Researcher: An arginine stands in a loop of the target, an HTH cro/C1-type domain-containing protein, with glutamates close by. The binder is an antibody Fv, numbered sequentially along each chain.

Target: MVRLPLTPAEVERGQRLGALLRRGRGERSMLETALDAGVSPETLRKIESGRVATPAFPTIAAIAGVLGLSLDQVWAEINRPHAEAGPTGPGPTAREQLAS

Starting binder: VH: QVQLQQSDAELVKPGASVKISCKASGYTFTSVYLHWVKQKPEQGLEWIGYIILNNGRTKYNEKFKGKATLTADKSSSTAYMQLNSLTSEDSAVYFCKMQGYPYWGQGTTLTVSS VL: DIVMTQSQKFMSTSLGNRVSVTCKASQNVDTQLAWFQQKPGQSPKTLIYSATNRQSGVPDRFTGSGSGTDFTLTINNVQSEDLAEYFCQQKQLSPYTFGGGTKLEIK

Backbone model:
Amino acid sequence: MVRLPLTPAEVERGQRLGALLRRGRGERSMLETALDAGVSPETLRKIESGRVATPAFPTIAAIAGVLGLSLDQVWAEINRPHAEAGPTGPGPTAREQLAS
Amino acid sequence: QVQLQQSDAELVKPGASVKISCKASGYTFTSVYLHWVKQKPEQGLEWIGYIILNNGRTKYNEKFKGKATLTADKSSSTAYMQLNSLTSEDSAVYFCKMQGYPYWGQGTTLTVSS
Amino acid sequence: DIVMTQSQKFMSTSLGNRVSVTCKASQNVDTQLAWFQQKPGQSPKTLIYSATNRQSGVPDRFTGSGSGTDFTLTINNVQSEDLAEYFCQQKQLSPYTFGGGTKLEIK
């Protein structure tokens, strides 16, 4: 199986996934989030930035669980149609991600 | 907008258990962390643990494992902390705090007295 | 556990002055530090999160600075309502430990 390069659809889904997880983490420690999810901080950083666009499902599930996100919510976001929101449209509020 | 309402003060005997509630309202977050903090007079603050209301996931300060049990009722947006085998060392004010909100619950005073 | 030390337990100042409350972590906590204010008889209130960010509704005379192990809460133009105890808390790794607190008196 050859997976180089990624398709445009895979790149976009990875970017949406990463953005969702980063917003879900908010101001919380990346170190502790990664440890609790069973991944390295470097891996979590790459997923959040979209550099790892297609992480394994168990990895996504572990991170989502740590962040309190349902997998249905994750799936809905990565498949969200562009027509309603556009690139500058709304997402989870910054207030949720500002937790002390 | 966000409000945290804790249950009333408790006076209990040593050896009993107590369950303190914290009802959250006015939030629109898809994930909600509720933290519990202990404060004794003249002694700072101690973090007990948190519960994620959405999925019930918990994390505890090791010092409080076995002493405190955190649960939640997602349908009522209410978190609970049960304290077991109470002693005078458990007499304190207990606060809940929602992640991302600047004000804490009003506090629940627990007095353990023979 | 990460130990948070507030070396000054009490501080006294006059209205209008500047004061600095310090907090030292026993190991690197990056910017994962919050400051809280607790007025007599009240619940704590968050002032600063992530070391430098003011919480909504907090006057700009409160500023946070530092990273790593050394952190400072600075209160400029101290007002009478700033009579309180101030606590730091690290959130880098559980247990999320608090400093011992600094009581500010205003003369």

Modeller: That is Arg28, near Glu27 and the helical Glu32. Binder residues carry VH or VL; all others are the target's. Every structure and binding effect here is computed and would need confirming by experiment. The starting design is our first reference.

Researcher: Suppose VH F29G and T30P, in CDR-H1, were present. Would this become a poorer binder?

Modeller: No, it is predicted to be about as good, so the reference stays. VH Gly29 gives up the phenylalanine's contact with Glu96, while VH Pro30 rests against Arg23 and Leu69 in a shifted pose. VL Lys91 gains a salt bridge to Glu27, but VH Lys59 nears the like-charged Arg28. Gains and losses may cancel.

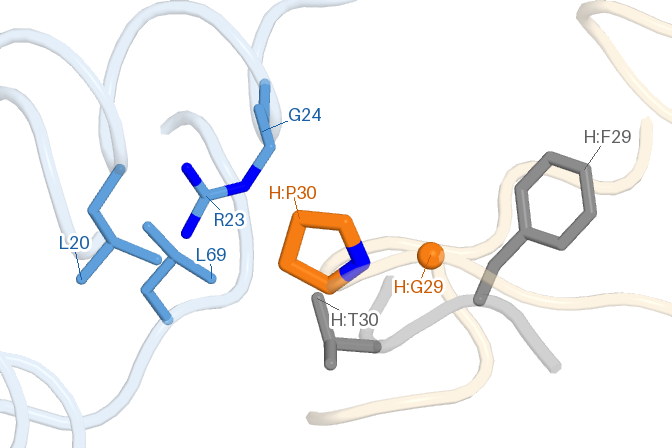
VH F29G and T30P near Arg23 and Leu69, with old side chains gray, new ones orange and target residues blue. Throughout, dashed lines are the polar contacts of just the one model drawn; the text follows the consensus of the predictions, so the two can differ.

Researcher: Do VH I52P in CDR-H2 and VL L93F in CDR-L3 leave affinity intact?

Modeller: No, predicted affinity drops sharply. In the reference, VH Ile52 lies against Gly68, and VL Leu93 against Leu31 and Glu32. The candidate has no reliable placement, so its contacts cannot explain the loss. Proline might distort its loop, or phenylalanine might be too bulky.

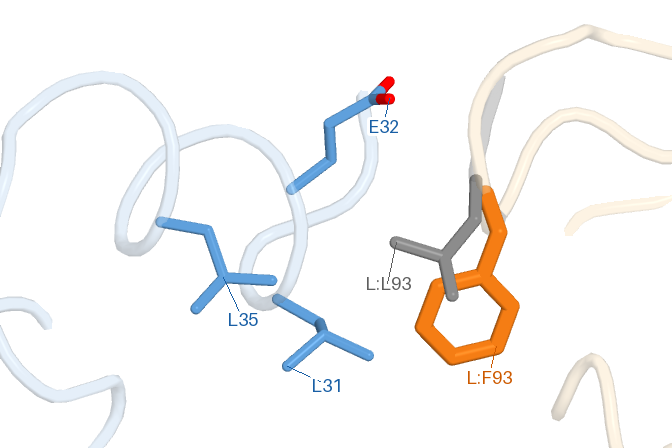
VL L93F laid onto the reference pose, beside Leu31, Glu32 and Leu35.

Researcher: I only have budget for improvements. Does VH F29P with T30V qualify?

Modeller: It doesn't; modelled binding is flat. The pose shifts, VH Pro29 finds no lasting partner, and VH Val30 only grazes Gln73, much as threonine does. The phenylalanine's contact with Glu96 seems dispensable.

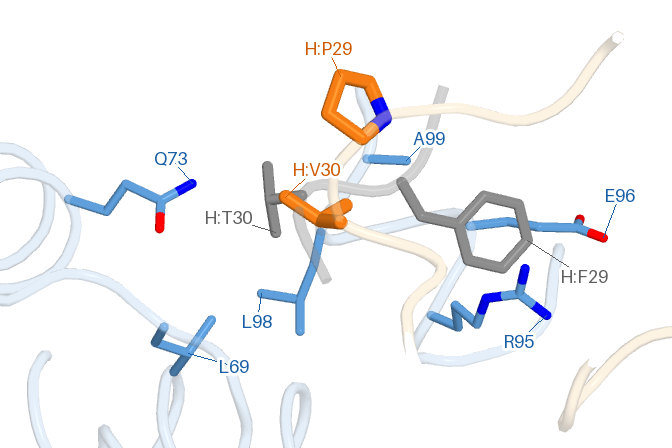
VH F29P and T30V near Gln73 and Glu96.

Researcher: Would VH T30P with Y33F, both in CDR-H1, make the binder better?

Modeller: Probably, yes; predicted binding improves, and this becomes the reference. VH Pro30 settles against Gln73. VH Phe33 gives up tyrosine's hydrogen bonds to Arg28 and the Val66 backbone, but its ring lies against Arg28 and Leu67. As the pose shifts, VH Asn54 bonds to the Gly68 backbone and VL Gln32 to that of Ser29. A stiffer loop and a less polar ring may suit this surface, though neither can take sole credit.

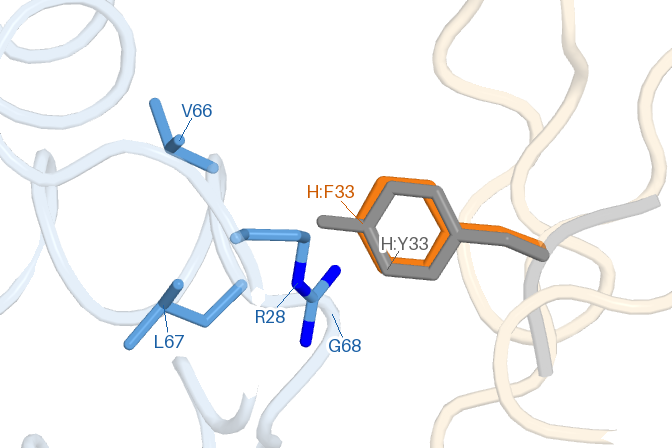
VH Y33F beside Arg28, Val66 and Leu67.

Researcher: Do VH G100Y in CDR-H3 and VL L93R leave binding intact?

Modeller: No, they impair it in the prediction. VH Tyr100 hydrogen-bonds to Arg28 and the Gly24 backbone, replacing glycine's backbone bond to Glu27. VL Arg93 merely brushes Leu31 and Glu32, where leucine fits closely. The pose moves, costing VL Gln92 its contact with Leu31 and VH Asn54 its bond to Gly68. The new bonds apparently fail to compensate.

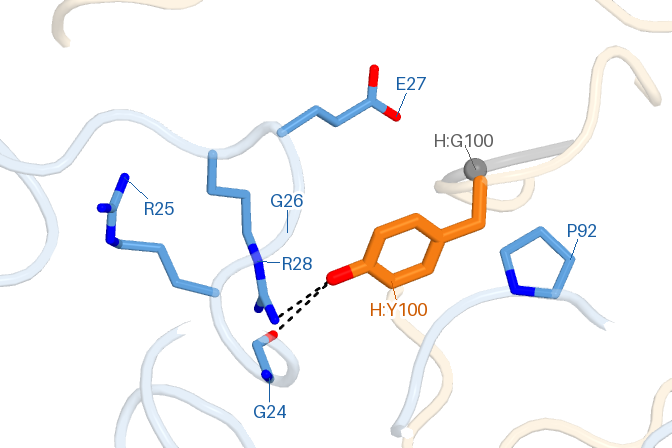
VH G100Y near Gly24, Glu27 and Arg28, with the old binder laid onto the new pose.

Researcher: Should I prioritize VH K59N, in CDR-H2, with VL L93R?

Modeller: No, deprioritize it; predicted binding falls steeply, and no dependable pose emerges. Neutral asparagine cannot reproduce the salt bridges from VH Lys59 to Glu32 and Asp36. Since the previous candidate keeps a pose with VL Arg93, I suspect the lost lysine matters.

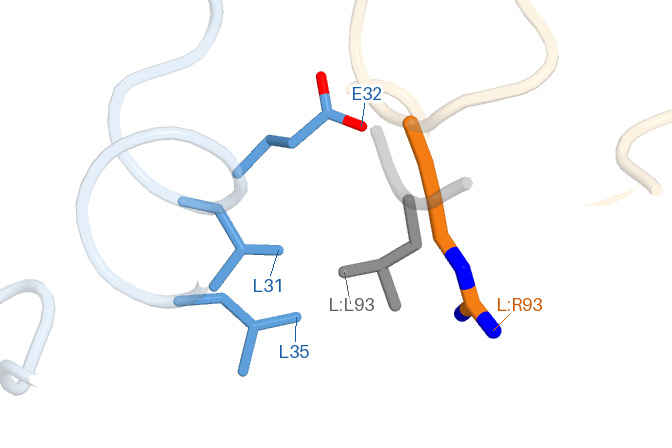
VL L93R with Leu31, Glu32 and Leu35.

Researcher: Suppose VH F33Y and, in CDR-L3, VL S94D were present. Would the binder be poorer?

Modeller: Yes, far poorer by prediction, with no trustworthy pose. VL Ser94 hydrogen-bonds to Glu32 through backbone and side chain, and aspartate would put a negative charge beside that carboxylate. Repulsion is the likelier cause, since VH Tyr33 is accommodated in the starting design.

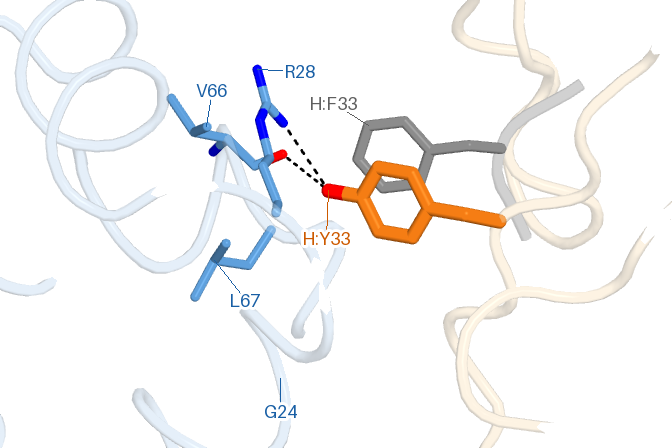
VH F33Y with Arg28, Val66 and Leu67.

Researcher: Do VL Y49F in the framework and VL Y96P in CDR-L3 preserve affinity?

Modeller: No, computed affinity drops heavily, and the placement is uncertain. Phenylalanine keeps the ring that VL Tyr49 sets against Glu27. Proline removes both the ring and the hydroxyl with which VL Tyr96 holds Glu32, so it is the more plausible cause.

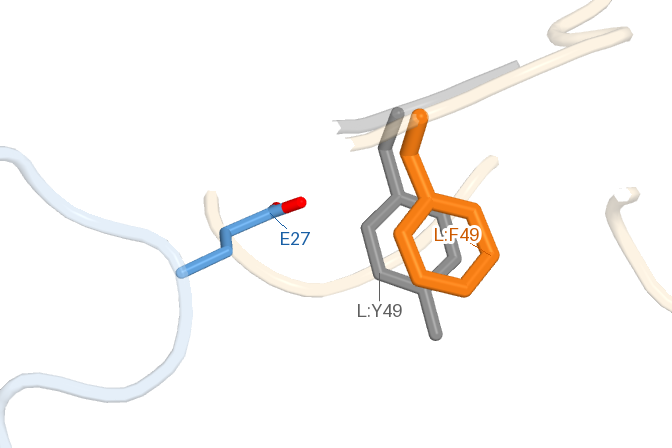
VL Y49F laid onto the reference pose, beside Glu27.

Researcher: Does VH F29Y with I52Y earn a place in my budget?

Modeller: It doesn't; predicted binding goes far down. VH Tyr29 lies against Ala94 instead of Leu69. VH Tyr52 keeps the Gly68 contact and adds a bond to its backbone. In the shifted pose, VH Arg57 gains bonds to the Gly65 and Val66 backbones, but VH Ser31 and VH Asn54 lose their hold on Leu67 and Gly68. The larger ring at VH position 52 may displace its neighbours.

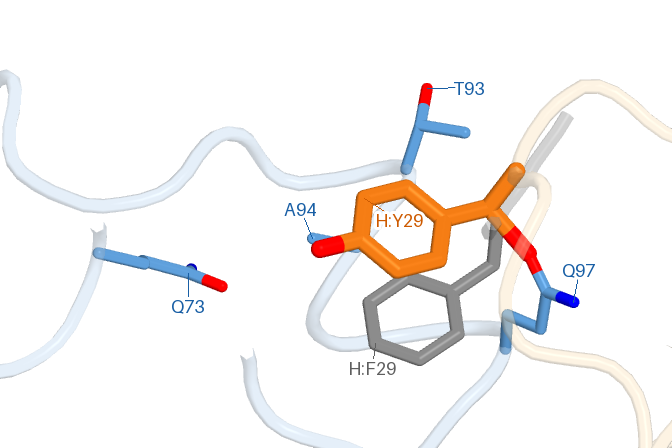
VH F29Y near Gln73 and Ala94, with the old binder laid onto the new pose.

Researcher: Would VH F33Y with VL Q32K, in CDR-L1, make the binder better?

Modeller: Probably not; it looks worse in the model. VH Tyr33 regains its bonds to Arg28 and Val66. VL Lys32 loses glutamine's bond to the Ser29 backbone and brings a positive charge near Arg25, while VL Gln92 slips off Leu31. Repulsion may contribute, but so may the restored tyrosine.

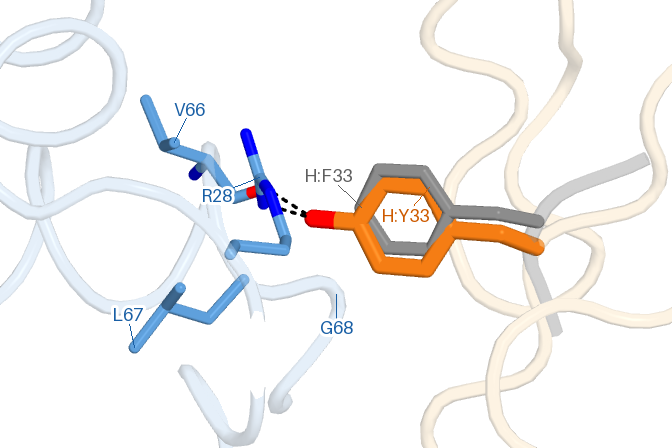
VH F33Y beside Arg28, Val66 and Leu67.

Researcher: Do VH F29S and, in CDR-L2, VL S50N leave binding intact?

Modeller: Yes, predicted binding is essentially untouched, and the reference stands. VH Ser29 loses the Leu69 contact, and VL Asn50 skims Glu27 just as serine does. VH Gly100 also loses its bond to Glu27. These contacts appear to count for little.

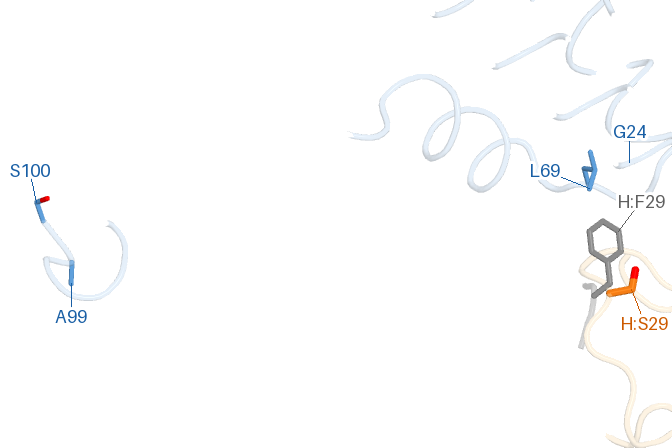
VH F29S near Gly24 and Leu69.

Researcher: Should I prioritize VL L93I with S94N?

Modeller: No; binding is expected to fall. VL Ile93 loses Leu31 and hardly reaches Glu32, perhaps because it branches closer to the backbone than leucine. VL Asn94 keeps the backbone bond to Glu32 but lacks serine's side-chain bond. The pose shifts, and VL Gln32 lets go of Glu27.

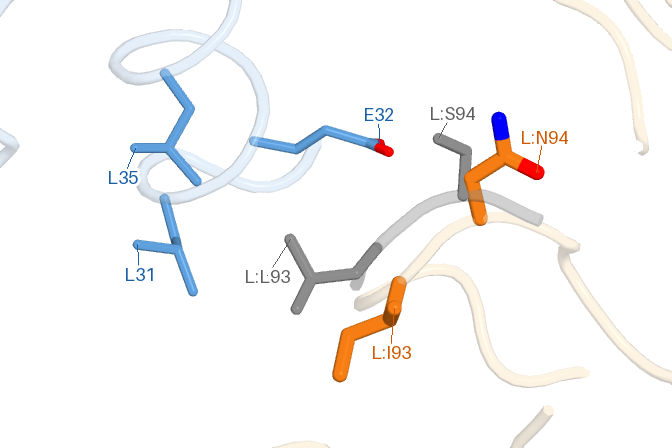
VL L93I and S94N beside Leu31, Glu32 and Leu35.

Researcher: Suppose VH F29M and, in CDR-H2, VH R57L were present. Would binding suffer?

Modeller: No, it is modelled as about the same, so neither is kept. VH Met29 leaves Leu69, and VH Leu57 sits more loosely by Gly65 than arginine. VH Asn54 loses its Gly68 bond, while VH Pro30 picks up Leu98. The arginine has no salt bridge to lose, which may explain the tolerance.

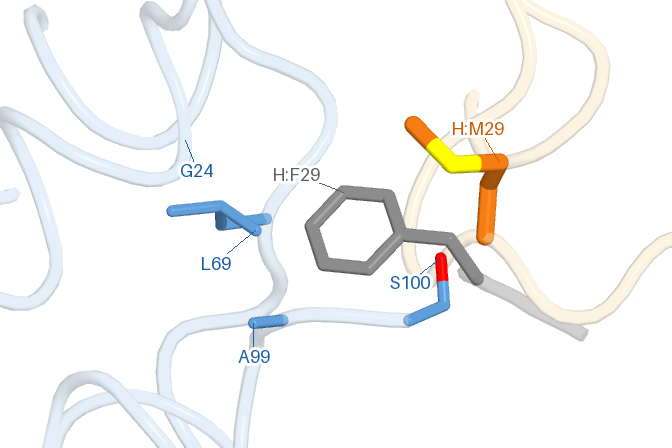
VH F29M near Leu69 and Ser100.

Researcher: Do VH Q99E in CDR-H3 and VL Q55Y in CDR-L2 leave affinity intact?

Modeller: Predicted affinity actually increases, making this the reference. VH Glu99 lies against Arg28 as glutamine does, but its negative charge adds a salt bridge. VL Tyr55 hydrogen-bonds to Glu27, where the shorter glutamine has no regular partner. Together they seem to outweigh the bonds to Glu27 lost by VH Gly100 and VL Gln32, though their shares are unknown.

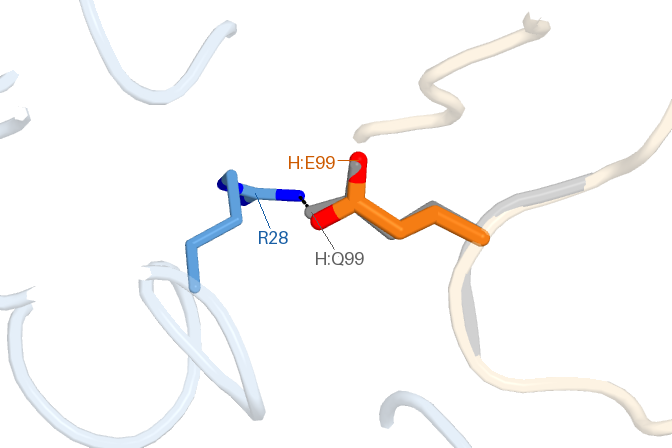
VH Q99E beside Arg28, with the old binder laid onto the new pose.

Researcher: On my budget, does VL S94L with Y96F qualify?

Modeller: It doesn't; computed binding goes down sharply. Both substitutions remove hydroxyls that bond to Glu32, and neither new residue keeps a stable target contact. The pose moves, and VH contacts with Gly68, Leu69 and Gln73 disappear too. Glu32 probably anchors the whole arrangement.

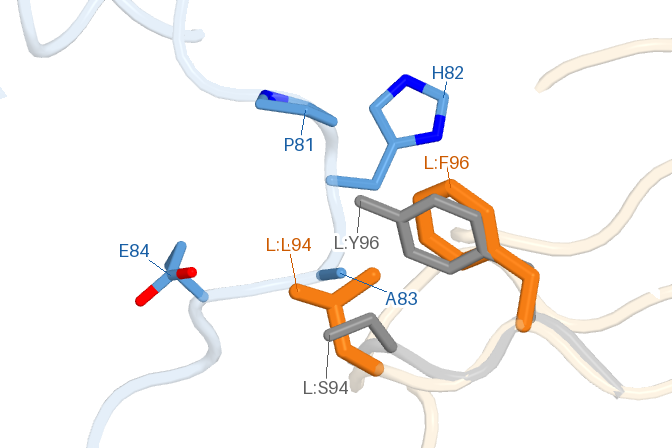
VL S94L and Y96F near Pro81, His82 and Glu84, with the old binder laid onto the new pose.

Researcher: Which design is best overall?

Modeller: The one carrying VH T30P, Y33F and Q99E with VL Q55Y. It is predicted to bind far better than the start, with a confidently modelled interface.

Its sequence: VH: QVQLQQSDAELVKPGASVKISCKASGYTFPSVFLHWVKQKPEQGLEWIGYIILNNGRTKYNEKFKGKATLTADKSSSTAYMQLNSLTSEDSAVYFCKMEGYPYWGQGTTLTVSS VL: DIVMTQSQKFMSTSLGNRVSVTCKASQNVDTQLAWFQQKPGQSPKTLIYSATNRYSGVPDRFTGSGSGTDFTLTINNVQSEDLAEYFCQQKQLSPYTFGGGTKLEIK

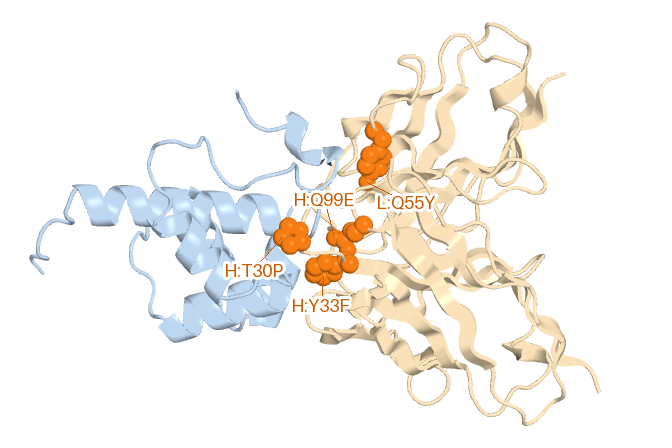
The final complex, target pale blue and binder pale orange, with side chains that differ from the start as orange spheres.

Researcher: What does this target want from a binder?

Modeller: The predictions favor complementary partners for its charged residues. Arg28 suits an acid at VH 99 and an aromatic ring at VH 33. Glu27 suits tyrosine at VL 55 and lysine at VL 91. Glu32 wants the hydroxyls of VL Ser94 and VL Tyr96, plus VH Lys59, which also reaches Asp36. Leucine at VL 93 fits Leu31, proline at VH 30 meets Gln73, and small polar side chains at VH 31, 54 and 55 bond to the backbone from Gly65 to Gly68. VH 29 and 57 look more forgiving.

Because substitutions come in pairs, the cautions are inferences: avoid proline or a large ring at VH 52, positive charge at VL 32, replacing VL Leu93, and above all adding an acid or removing hydrogen-bond donors beside Glu32.